The surface we want to cover is a mostly helical patch, with isoleucines and a phenylalanine among lysines and aspartates, and loops running alongside. It belongs to a response regulator receiver domain-containing protein from Flavobacteriaceae.

Here is the target: MKINYMLIDDREIDLFINQKIIEKFSTESNFKTFTKAKLALEYLDSLDNQASLESMFFPDIILLDINMPEMNGFQFLNKFSELNSEKLNTIKIYMLSSTTNLKDIIDAEQHSACSGFIDKPLSVRRIQQITQEFVLD

And here is our starting binder, a nanobody: QWQLVESGGGLVQAGGSLRLSCTASGFVSNFILTGWYRQTAGNEREWVAFIILEDIIVYADSVKGRFTISRDNAKNTVYLQMNSLKPEDTAVYYCAAALQGEYSLSWGQGTPVTVSS

Predicted structure:
Amino acid sequence: MKINYMLIDDREIDLFINQKIIEKFSTESNFKTFTKAKLALEYLDSLDNQASLESMFFPDIILLDINMPEMNGFQFLNKFSELNSEKLNTIKIYMLSSTTNLKDIIDAEQHSACSGFIDKPLSVRRIQQITQEFVLD
Amino acid sequence: QWQLVESGGGLVQAGGSLRLSCTASGFVSNFILTGWYRQTAGNEREWVAFIILEDIIVYADSVKGRFTISRDNAKNTVYLQMNSLKPEDTAVYYCAAALQGEYSLSWGQGTPVTVSS
């Protein structure tokens, strides 16, 4: 079973690193990447408004960087929640950060649209943790 | 404060081999990524091979099976062994590295490689 990952990070090098790590430890994966949070949000909104999703990439997991210009990860989460979509509620969103800021961890864990917080760099253990729900169904 | 120093480029005939070296000067540790980009004339830099998190090795499809990346931690040096070289491999090769916790690449000055037919 392939897992659809959406990666959102303003830094192309981080998108590259995260994708290669996931590809190494996940047997089958599909990716869609964005360097601008606003464009990612527009894409997700278009999925919600489509009458048919037959050929559309629908993410199972979003890995969302916190520190981005123009729209940071928490602003993205708030806008995502404002879409108030039953379709999009199935998506698991994990926030990524290279810092161990306790406030960000607490804020991510308390946000209803957020499934968790992950320290960069990604590890095999973290990838296994976020994908194990998909194995159990 | 620290820098990447490349060597090993040059002229080689198609089918031949070269070994590129890149040494990080200064006290540096915790690289999340080290490796190589290349740039052909008039084009964007393209990635070639990287070591990620010390032991995850990735290659671009165009070089798989011909190029090997390795690292000597005692010398703080990363190597690119290039075998079965083709004229299409002609480029300036740049060493690149990123420290854990920093979000930008540091670059060497580049070492030109020319593969003649």

Numbering runs sequentially along each chain, with no antibody scheme. Every structure and every verdict here comes from computation, and no affinity has been measured.

At the start, the binder's CDR1 lays I32 against target I17 and P121, and L33 against target I13 and I17. In CDR2, F50, I52, L53, I56 and V58 together cover target F16, K20, I21, K24, F25 and P121, helped by framework W47. From CDR3, Y103 meets target R11, and L105 meets target I13. We make each mutant from the best binder so far, the working design, and compare the two.

## Two tryptophans in CDR2

We begin with I52->W and V58->W, and predicted affinity is far lower. Binder I52 normally rests on target K20 and I21, and V58 on that same lysine. The mutant has no reliable placement, so we can only infer that the large rings crowd the helix.

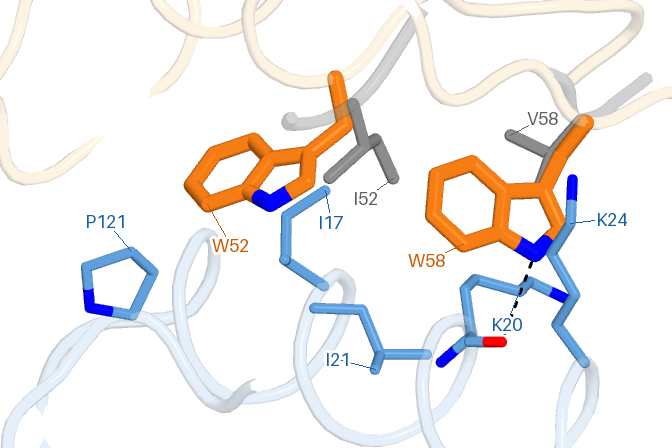
I52->W and V58->W, with old side chains gray, new ones orange, and target I17, K20, I21, K24 and P121 blue. Each close-up shows one of several predicted models, with close polar atoms joined by dashes; the discussion ignores those that don't recur across predictions.

## Serine and arginine in CDR3

Q100->S with Y103->R is predicted to be tolerated, without gain. Binder position 100 gives up a marginal touch on target P121, and R103 only grazes target R11 and I13. The backbone hydrogen bond to target R11 passes from binder Y103 to E102, which may compensate. We keep the starting design.

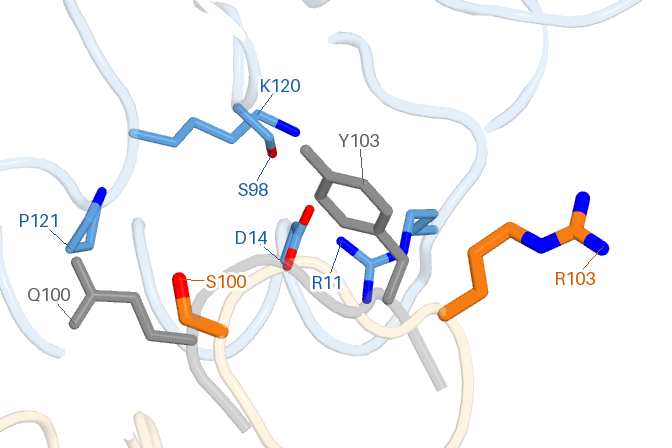
Q100->S and Y103->R, with target R11, D14 and P121.

## Positions 32 and 103

Pair I32->T with Y103->R, and the mutant is disfavored by the calculation. Binder I32 had covered target I17 and P121, and Y103 target R11; now the pose is uncertain. Threonine offers less nonpolar surface, a plausible cost, though it is not tested alone.

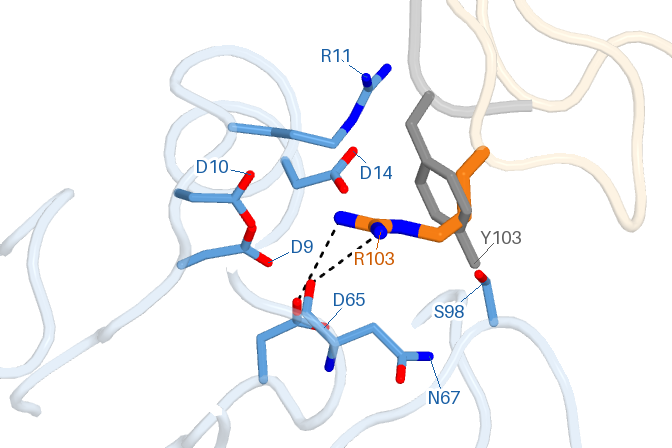
Y103->R, with target D10, R11 and D14.

## Two glutamates in CDR2

I56->E and V58->E together are predicted to be very damaging. The original side chains lie against target K20, I21, K24 and F25, and no dependable pose survives. Acids near lysines sound attractive, but a lysine also has a hydrocarbon stem, which may be what the binder uses.

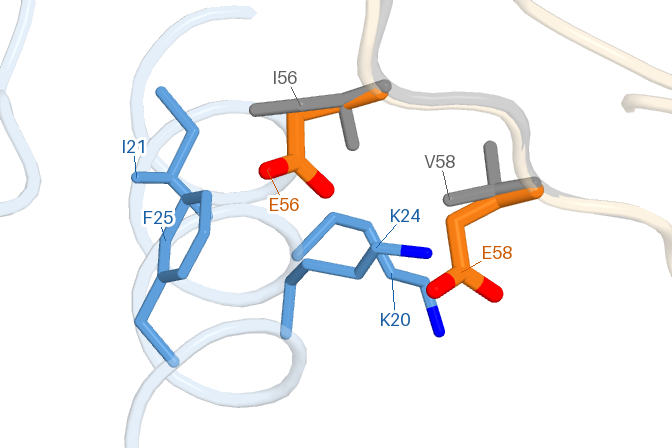
I56->E and V58->E laid onto the earlier pose, with target K20, I21, K24 and F25.

## Glycine and glutamine

With I32->G and Y103->Q, predicted affinity is lower. Glycine removes the side chain that sat on target I17 and P121, while glutamine replaces the ring beside target R11. The binder cannot be placed with confidence, and either mutation could contribute.

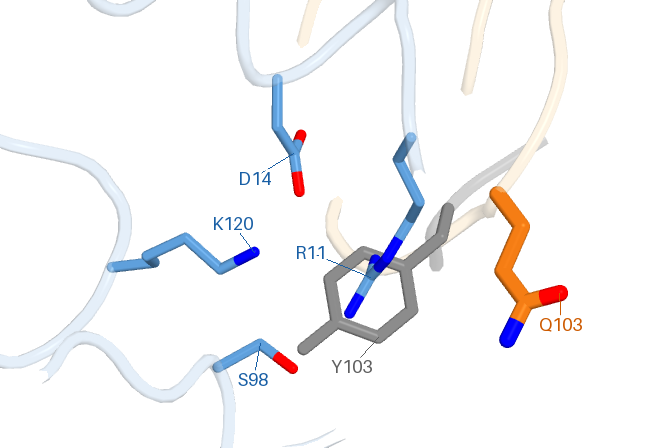
Y103->Q, with target R11, D14, S98 and K120.

## Lysine at 56

I56->K on its own is strongly disfavored by the calculation. The isoleucine nestles among target I21, K24 and F25, whereas the mutant finds no convincing pose. Both charges have now fared badly here, the negative one as part of a pair, suggesting that this spot wants a hydrophobic side chain.

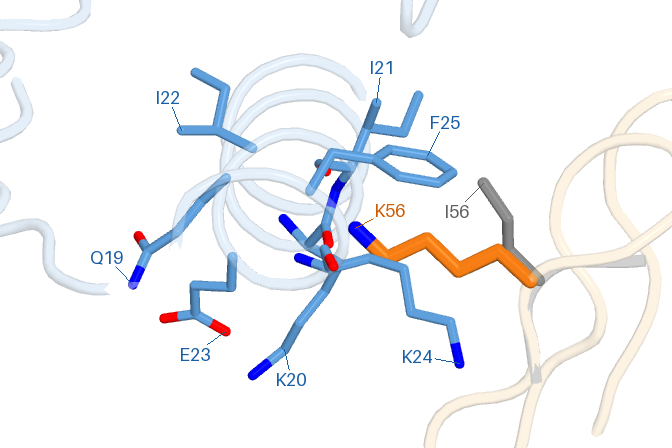
I56->K laid onto the earlier pose, with target I21, K24 and F25.

## Threonine at 50

Now take F50->T: predicted affinity is far higher. Threonine sits against target F16, as phenylalanine did, but the binder shifts. Its I52 reaches target I17, while V58 and a backbone hydrogen bond from I57 engage target K24. Binder L53 leaves target I21, and I56 leaves target K24. Perhaps the smaller residue lets this binder settle better. It becomes our working design.

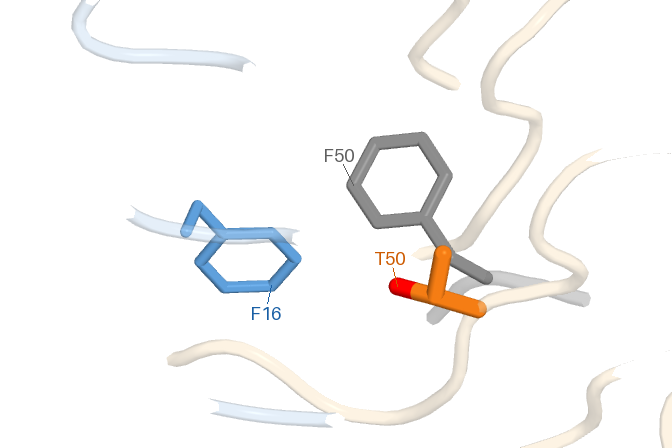
F50->T, with target F16.

## Glutamine at 103

Y103->Q leaves predicted affinity about level. In the working design, the tyrosine hydrogen-bonds to target D10 and leans on both it and target R11. Glutamine merely brushes them and target I13, so those tyrosine contacts seem dispensable. We stay with Y103.

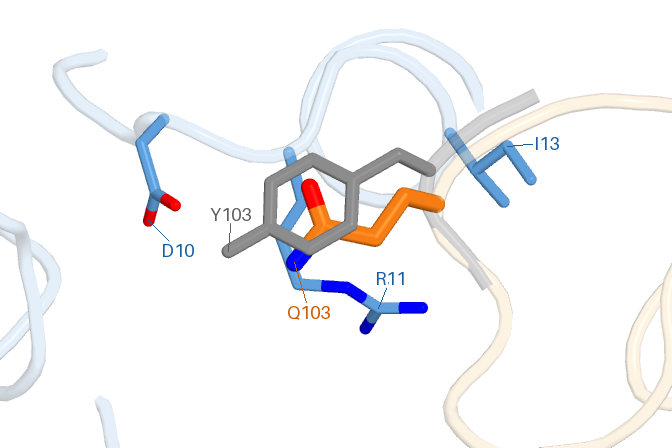
Y103->Q, with target D10, R11 and I13.

## Two aromatics in CDR3

The combination of E102->Y and L105->F is predicted to be severely damaging. Binder E102 had a backbone hydrogen bond to target R11, and L105 lightly touched target I13. Added bulk might disturb the loop, but without a trustworthy mutant pose, the contacts cannot tell us.

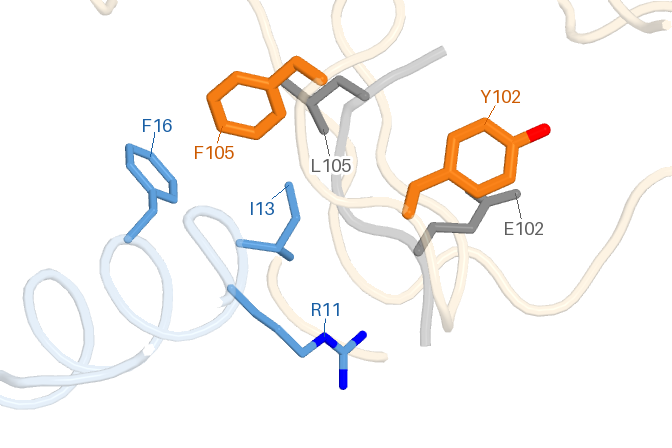
E102->Y and L105->F, with target R11, I13 and F16.

## Arginine at 103

By itself, Y103->R is predicted to be tolerated, and no more. The hydrogen bond to target D10 becomes a salt bridge, but the new positive charge also lies against target R11. Attraction and repulsion may roughly cancel, and the working design stands.

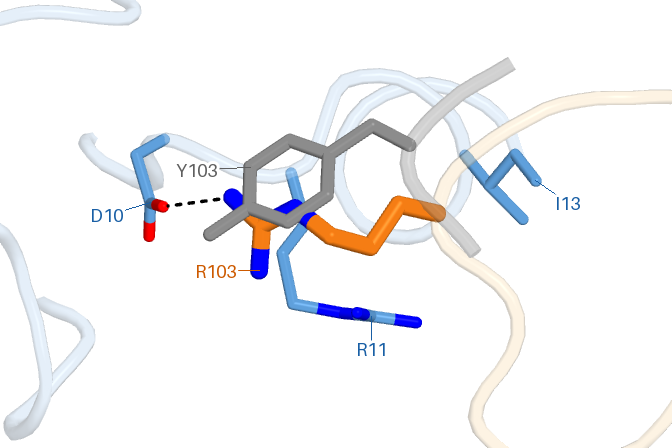
Y103->R, with target D10, R11 and I13.

## Positions 98 and 100

A98->Y plus Q100->S is disfavored by the calculation. Alanine contacted target I13; tyrosine adds target I17 and hydrogen bonds to target R11 and D14. Binder position 100 stays peripheral. Elsewhere, despite some new packing, binder I57 and Y103 lose their hydrogen bonds and V58 leaves target K24. Those losses may outweigh the local gains.

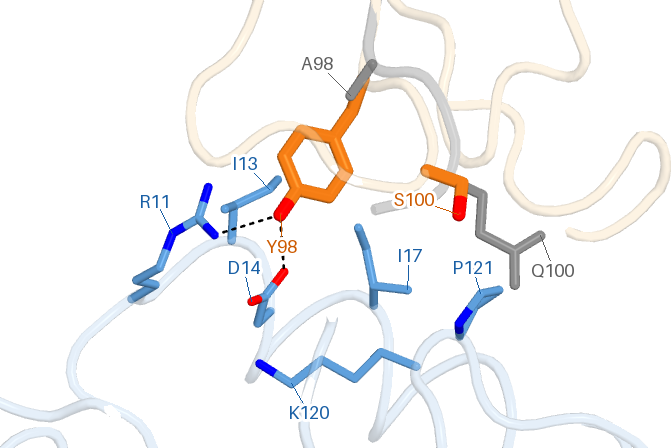
A98->Y and Q100->S, with the old binder laid onto the new pose beside target R11, I13, D14 and I17.

## Two charges in CDR3

A98->K plus S104->D is favored by the calculation. Lysine keeps alanine's contact with target I13 and adds a salt bridge to target D14, while D104 loses serine's faint touch on that isoleucine. The pose shifts: binder I52, L53 and I56 regain target K20, I21 and K24 respectively, as W47, I57 and V58 lose contacts. The salt bridge is an appealing explanation, but neither mutation is isolated. We carry both forward.

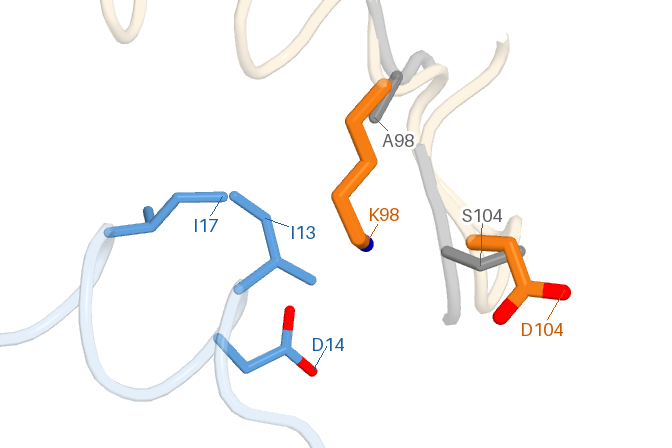
A98->K and S104->D, with the old binder laid onto the new pose beside target I13, D14 and I17.

## Two mutations in CDR1

After V28->T and T34->M, predicted affinity is essentially unchanged. Neither position holds a lasting contact with the target, before or after, which probably explains the indifference. We leave both behind.

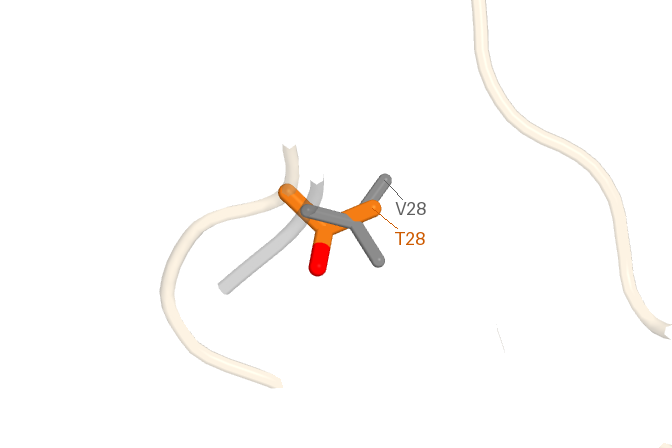
V28->T, with no target residue near enough to draw.

## Positions 50 and 103

T50->F together with Y103->R is predicted to be advantageous. Binder T50 only skims target F16 by now, whereas phenylalanine lies against both target I13 and F16. Arginine keeps tyrosine's packing on target R11, despite the like charge, and adds a backbone hydrogen bond there and a salt bridge to target D10.

Notice that removing this phenylalanine helped earlier, and this arginine alone was neutral. Their value apparently depends on each other or on the intervening CDR3 mutations. Both enter the working design.

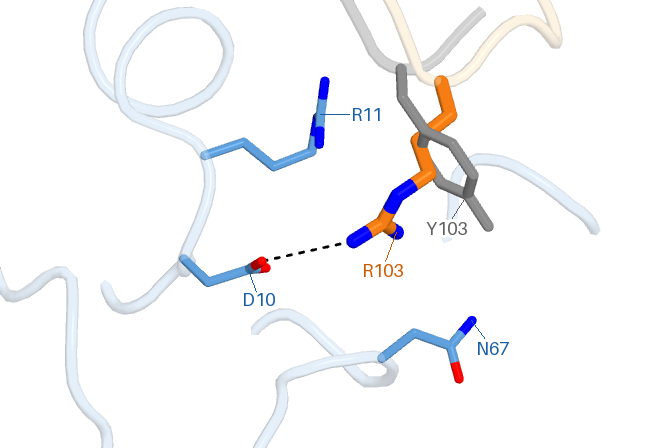
Y103->R, with target D10, R11 and N67.

## Threonine at 52

For I52->T, predicted affinity is much lower. Isoleucine spans target F16, I17, K20 and I21; threonine scarcely reaches the last of these. The pose moves, pulling binder I32 off target I17 and sliding F50 toward target I17 and K20. Recalling the tryptophan pair, we can infer a preference for a medium-sized hydrophobic residue, and I52 stays.

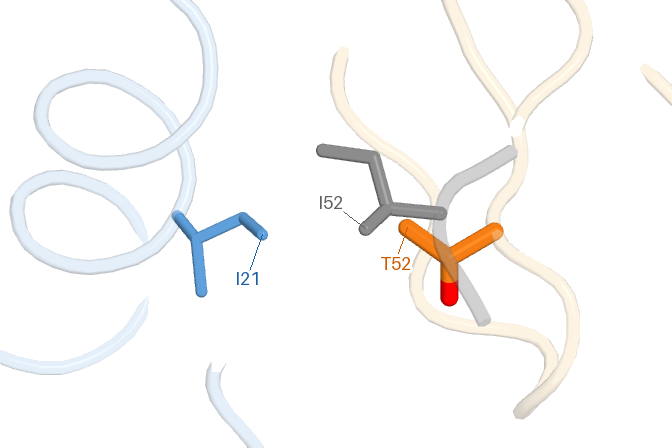
I52->T, with the old binder laid onto the new pose beside target I21.

## Aspartate and asparagine

L53->D with R103->N is predicted to be damaging. Leucine rested on target I21 and P121, where aspartate makes no stable contact. Asparagine keeps the backbone hydrogen bond and packing at target R11, but lacks the salt bridge to target D10. Either loss could matter, and we adopt neither mutation.

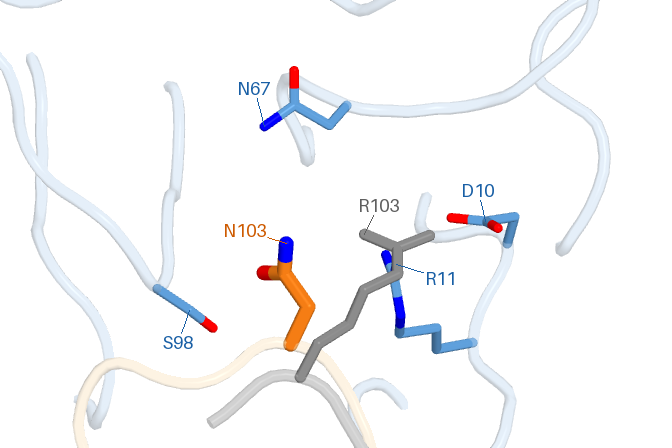
R103->N, with target D10, R11, N67 and S98.

## What this surface asks for

The best design overall carries A98->K, Y103->R and S104->D, with position 50 back at phenylalanine. Its predicted affinity is far higher than at the start, and its interface is modelled confidently.

Here is its sequence: QWQLVESGGGLVQAGGSLRLSCTASGFVSNFILTGWYRQTAGNEREWVAFIILEDIIVYADSVKGRFTISRDNAKNTVYLQMNSLKPEDTAVYYCAAKLQGERDLSWGQGTPVTVSS

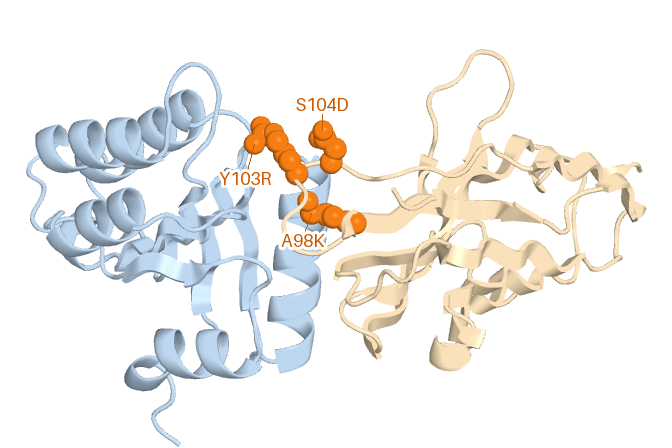
The whole final complex, target pale blue and binder pale orange, with side chains that differ from the start as orange spheres.

The predictions favor a hydrophobic center: binder I32 and L33 over target I17, and I52, L53 and I56 around target I21. Single mutations make the clearest case for the isoleucines at 52 and 56. Binder W47, F50 and V58 cover target F16, though the preferred size at 50 depends on context.

At the edge, they favor a combination of complementary charges: binder K98 with target D14, R103 with target D10 and, in the final model, D104 with target R11. They disfavor charge at binder 56 and a small polar residue at 52. Paired mutations also caution against shrinking 32, putting acids at 53 or 58, and adding aromatic bulk at 52 and 58 or at 102 and 105. The favored binder keeps its central packing nonpolar and places its charges where CDR3 meets the target's charged rim.